Scientist: The target is a protein-tyrosine-phosphatase from Branchiibius.

Target sequence: MSGILVVCTGNVCRSPYVERLLAAALPGVSVSSAGTMALVGDDIEPRVKAQLLERGVNAMGFASRQLQPALAEGADLVITASREHQRKVLRMAPRAMRRTFTLRELADALAADAPVHADGSGLAGVVARAVALRGRGPSRSDDECTVPDPYGRPGEVVAAMSAYVDETLPPIIRAIEVAGTAPSTGQQ

Starting binder: METAEERRNRLFYRALFELYRKYKDGFTPEMADEVRREVEAIPKKYKMSGTEKYQNIQLFNLQ

All structures and effects on binding here are computed estimates, and none has been tested by experiment.

What does Y13F do to the binder?

Colleague: Y13, in the first helix, rests against target V40 and Q66. Predicted binding is reduced, and the variant has no reliable placement on the target. Only a hydroxyl is removed, so some polarity may matter here, though the contacts don't show why.

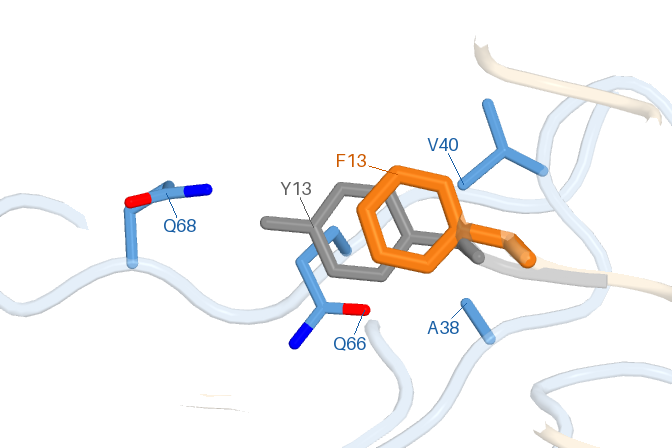
Y13F near target A38, V40, Q66 and Q68, with the old side chain in gray, the new one in orange and target residues in blue. The close-ups each come from a single predicted structure, whose polar contacts are dashed; the description keeps to bonds found in a majority of the models.

Scientist: What about Q58M on the starting design?

Colleague: Q58, in the third helix, has no consistent contact with the target. Predicted binding is greatly improved. The binder shifts, and M58 lies against target M37, as do binder F17 and I57. Binder Y20 gains a hydrogen bond to target K88, and binder K24 no longer sits near the like-charged target R153. Methionine probably helps bury M37 in a nonpolar cluster. This becomes the best design so far.

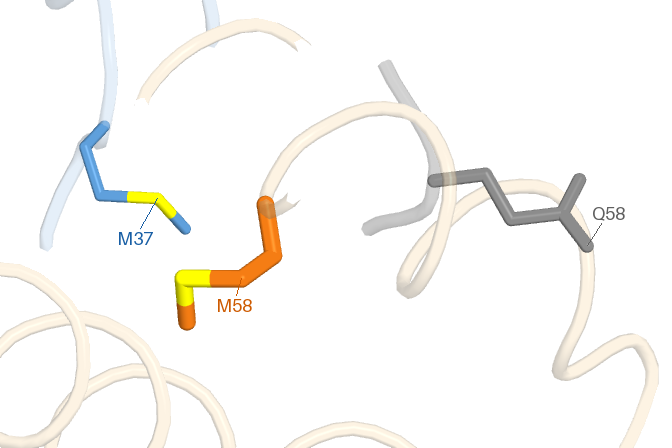
Q58M beside target M37, with the old binder superimposed on the new pose.

Scientist: And I57R on top of that?

Colleague: I57 touches target M37 and Q66. This edit improves predicted binding and is kept. R57 has the same partners, while binder N61 gains contact with target K88 and binder L16 leaves M37. A long side chain with a polar tip may suit a spot between a methionine and a glutamine.

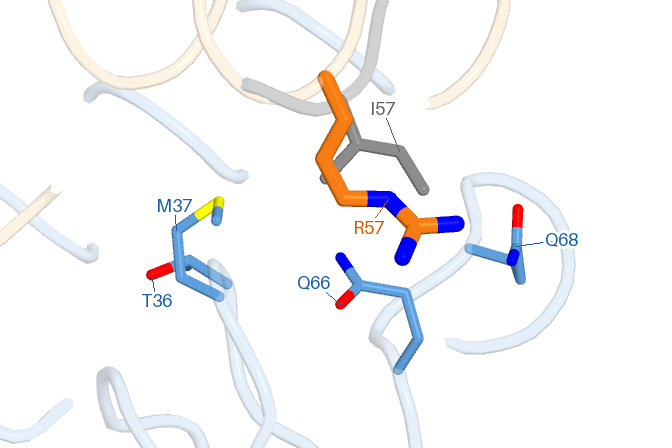
I57R with target T36, M37, Q66 and Q68.

Scientist: How does F60Y compare?

Colleague: In the best design so far, F60 sits against target K88, R91 and M92, and its backbone hydrogen-bonds to R91. Predicted binding is sharply reduced. Y60 keeps those contacts and adds hydrogen bonds to the backbone of K88 and M92, while binder Q63 loses its bond to R91. The hydroxyl may cost more to bury than its bonds repay. F60 stays.

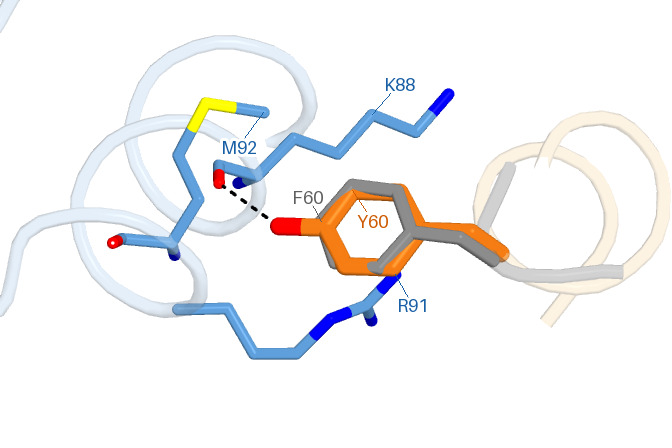
F60Y with target K88, R91 and M92.

Scientist: What happens with R21M+R57A+N61K?

Colleague: R21 touches target Y151 and hydrogen-bonds to its backbone, R57 meets target M37 and Q66, and N61 nestles among target T36, M37 and K88, hydrogen-bonding to T36 and K88. Together the edits greatly reduce predicted binding. M21 only grazes target D149, A57 makes no lasting contact, and K61 retains just M37 and the bond to T36's backbone. Binder F60 also loses much of its hold. Lysine may be unwelcome near K88, but no single edit can be blamed.

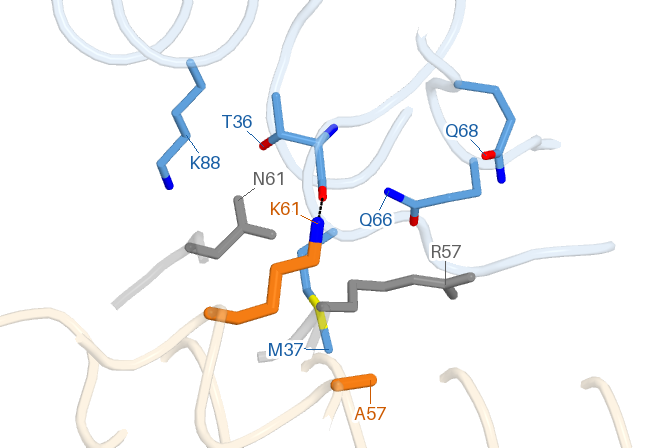
N61K and R57A with target T36, M37, Q66, Q68 and K88.

Scientist: And D33E?

Colleague: D33 lies in the second helix, without a regular partner on the target. Predicted binding is unchanged. E33 has no partner either, as might be expected of a conservative edit away from the interface. D33 is retained.

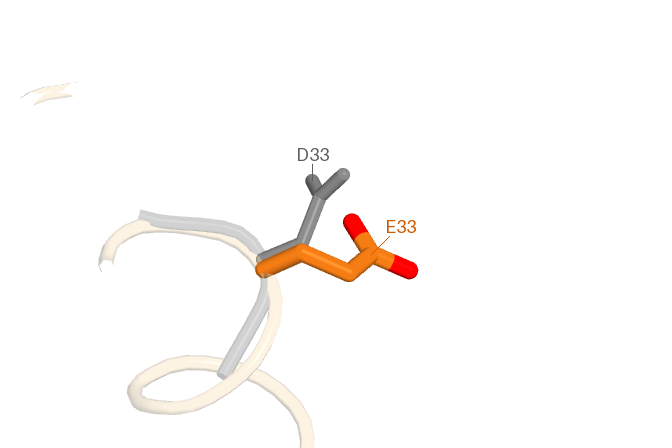
D33E, with no target residue close enough to draw.

Scientist: What about Q63E, at the binder's C-terminus?

Colleague: Q63 hydrogen-bonds to target R91. With glutamate, predicted binding is reduced by a wide margin. E63 forms a salt bridge with R91, which would normally look favorable, so the contacts don't explain the result. The edit is dropped.

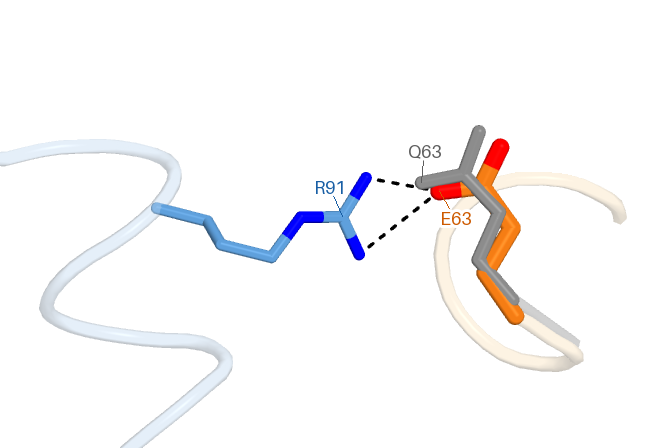
Q63E beside target R91.

Scientist: What does R21K do?

Colleague: R21 has its contact and backbone hydrogen bond with target Y151. Predicted binding stays about the same. K21 instead forms a salt bridge with target D149, so one polar interaction seems to substitute for another. The best design so far keeps arginine.

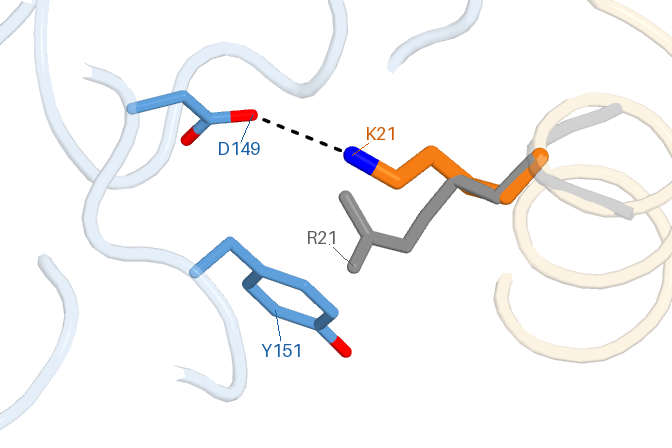
R21K with target D149 and Y151.

Scientist: And F60M?

Colleague: This replaces the ring that lies across target K88, R91 and M92. The variant shows greatly reduced predicted binding. M60 holds on to R91 alone, and binder Q63 loses its hydrogen bond to that residue. A flexible chain apparently covers this patch less well than a flat ring. Taken with the tyrosine result, that suggests both shape and a nonpolar tip matter.

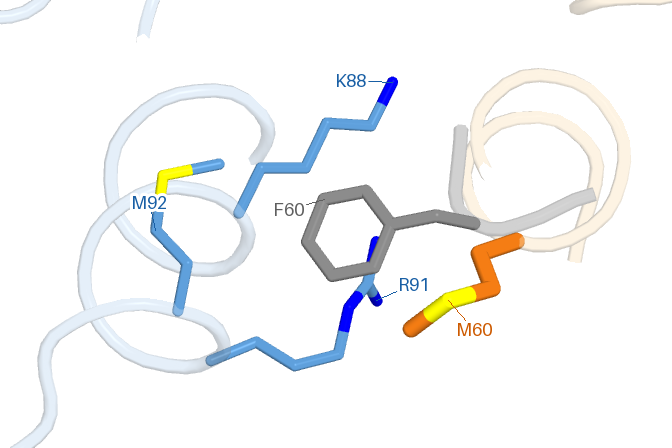
F60M with target K88, R91 and M92.

Scientist: How does N9S+Y13H+P43V fare?

Colleague: Binder N9 and P43 have no persistent target contacts, and Y13 now lies against target L39 and V40. Predicted binding is improved, making this the best design so far. H13 keeps those partners, and S9 and V43 remain unengaged. Binder R10 gains contact with target G41 and a salt bridge with D42, while binder Q63 lets go of its bond to R91. Histidine may let the first helix settle closer, or removing proline may steady the second, but the contributions can't be separated.

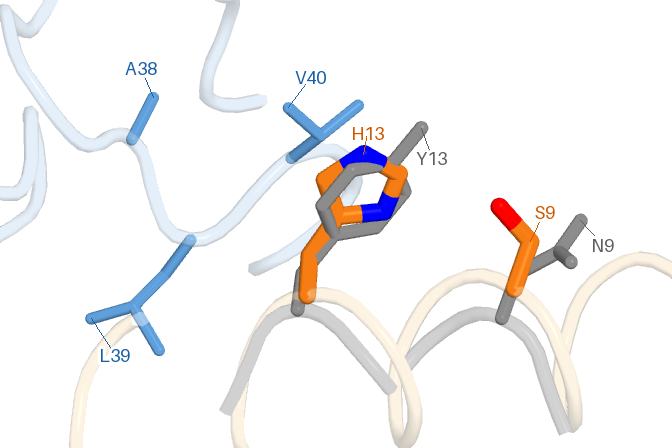
Y13H and N9S with target A38, L39 and V40.

Scientist: From there, what about H13L?

Colleague: H13 rests on target L39 and V40. Leucine brings a large reduction in predicted binding. L13 touches the same residues, and binder R21 regains its bond to the backbone of target Y151. However, binder R10 loses target G41 and D42, and binder R14 loses a hydrogen bond to Y151. Since phenylalanine also fares poorly, this position seems to prefer a ring with a polar group, despite its greasy neighbors. H13 stays.

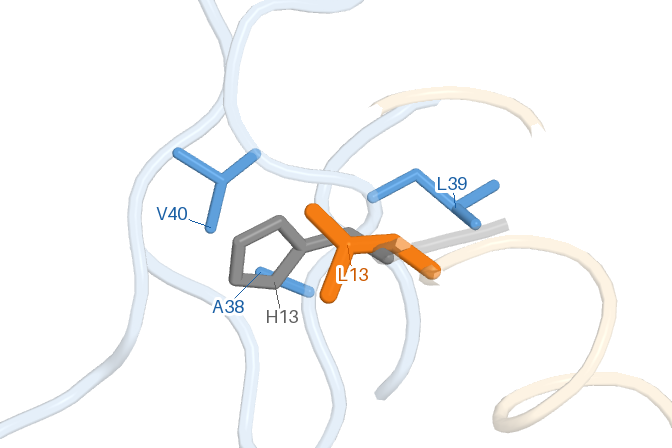
H13L with target A38, L39 and V40.

Scientist: And Q55E?

Colleague: Q55, in the third helix, doesn't engage the target consistently. There is no real change in predicted binding, and the edit isn't kept. E55 finds no partner either. The hydrogen bond from binder R14 to target Y151 disappears, which suggests it is dispensable.

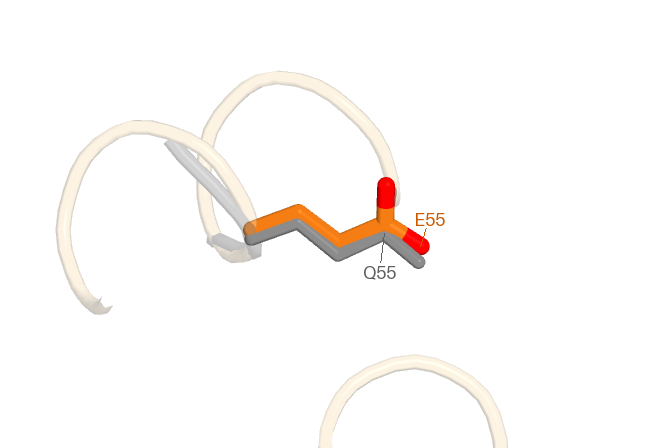
Q55E, with no target residue near enough to show.

Scientist: What happens with Y20W?

Colleague: Y20 lies against target T9 and M37 and hydrogen-bonds to K88. Predicted binding is essentially unchanged. W20 covers T9 and M37 without that bond, while binder H13 loses target L39 and binder N61 loses K88. Aromatic coverage may matter more here than the hydroxyl. Y20 remains.

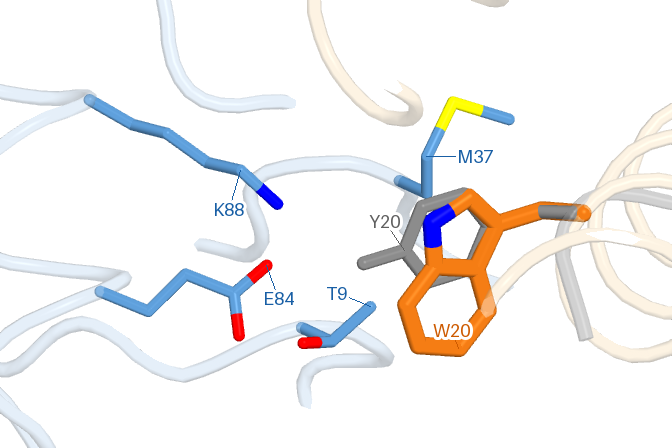
Y20W with target T9, M37, E84 and K88.

Scientist: And R14N?

Colleague: R14 touches target L39, forms a salt bridge with D42 and hydrogen-bonds to Y151. This edit reduces predicted binding. N14 keeps L39, but offers D42 only a neutral hydrogen bond and no longer bonds to Y151. Binder H13 and N61 lose the same contacts as with Y20W, where there is no apparent cost, so the missing salt bridge is the likelier cause. Arginine stays.

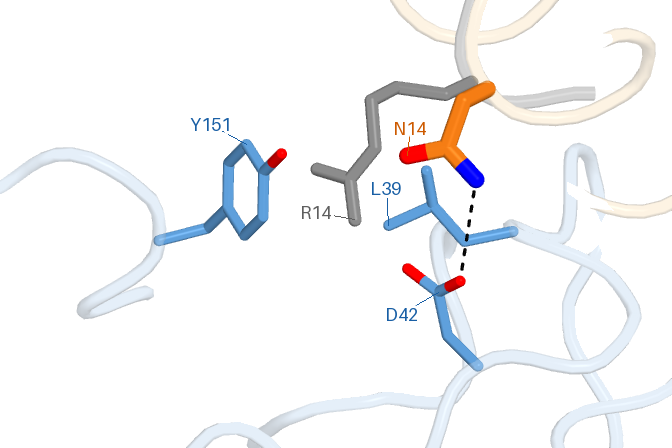
R14N with target L39, D42 and Y151.

Scientist: What about F17E+Y20F+F60W?

Colleague: F17 sits among target T9, G10, L39 and Y151. Y20 meets target T9, M37 and K88, and F60 spans K88, R91 and M92. Predicted binding is greatly reduced, and no dependable arrangement of the complex emerges. Glutamate could be costly to bury in F17's place, and tryptophan could be too bulky at 60, but this variant isolates neither.

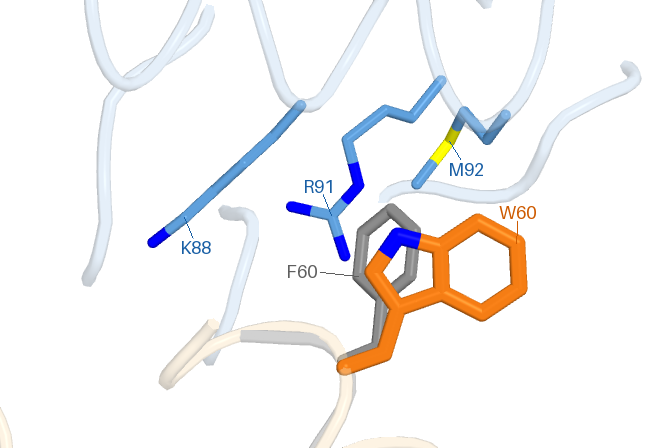
F60W with target K88, R91 and M92, the variant superimposed on the earlier design's pose.

Scientist: What does Q63E do in the present design?

Colleague: Q63 now only brushes target R91. Predicted binding is unchanged, and E63 is just as loosely engaged, so it isn't adopted. The earlier penalty arises in a design where Q63 hydrogen-bonds to R91, which suggests that an edit's effect depends on how closely its position meets the target.

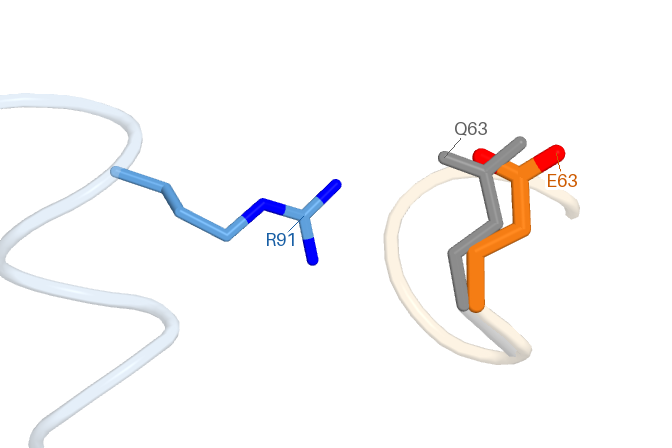
Q63E near target R91, in the design carrying N9S+Y13H+P43V.

Scientist: And T51V+N56E+R57Q?

Colleague: All lie in the third helix, where T51 and N56 have no stable target contacts and R57 touches target M37 and Q66. Predicted binding holds about level. V51 and E56 remain unengaged, Q57 keeps both partners, and binder E18 loses a hydrogen bond to target Y151. A positive charge may be unnecessary at 57, although the accompanying edits could mask an effect. None is kept.

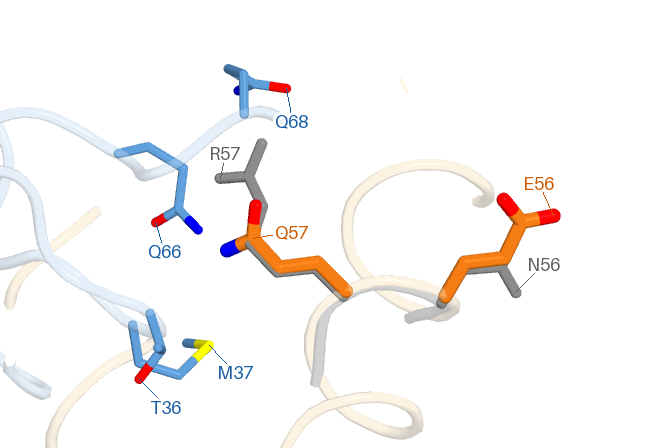
R57Q and N56E with target T36, M37, Q66 and Q68.

Scientist: Which design is best overall?

Colleague: The one carrying N9S+Y13H+P43V+I57R+Q58M. Its predicted binding is greatly improved over the start, and its interface is modeled with confidence.

Final binder: METAEERRSRLFHRALFELYRKYKDGFTPEMADEVRREVEAIVKKYKMSGTEKYQNRMLFNLQ

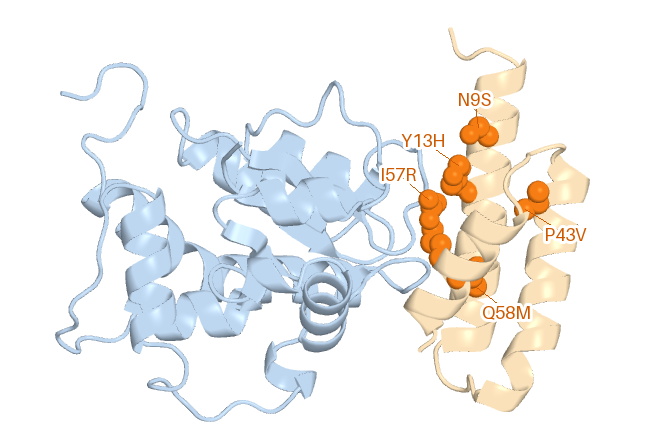
The final complex, with the target in pale blue, the binder in pale orange and side chains that differ from the start as orange spheres.

Scientist: So what does this target want from a binder?

Colleague: The predictions favor surrounding target M37 from the first and third helices, with methionine at binder position 58, a long polar side chain at 57 and an aromatic ring at 20. They favor phenylalanine at 60, across target K88, R91 and M92. Binder F17, among target T9, G10, L39 and Y151, and N61, bonding to target T36 and K88, also look worth keeping, though neither is edited alone.

Along the first helix, they favor a polar ring at 13 against target L39 and V40, and arginines at 10 and 14 facing target D42. Position 21 accepts arginine or lysine near target Y151 and D149.

They weigh against phenylalanine or leucine at 13, asparagine at 14, tyrosine or methionine at 60, and glutamate at 63 when it closely engages target R91. An added hydrogen bond or salt bridge does not by itself ensure better predicted binding.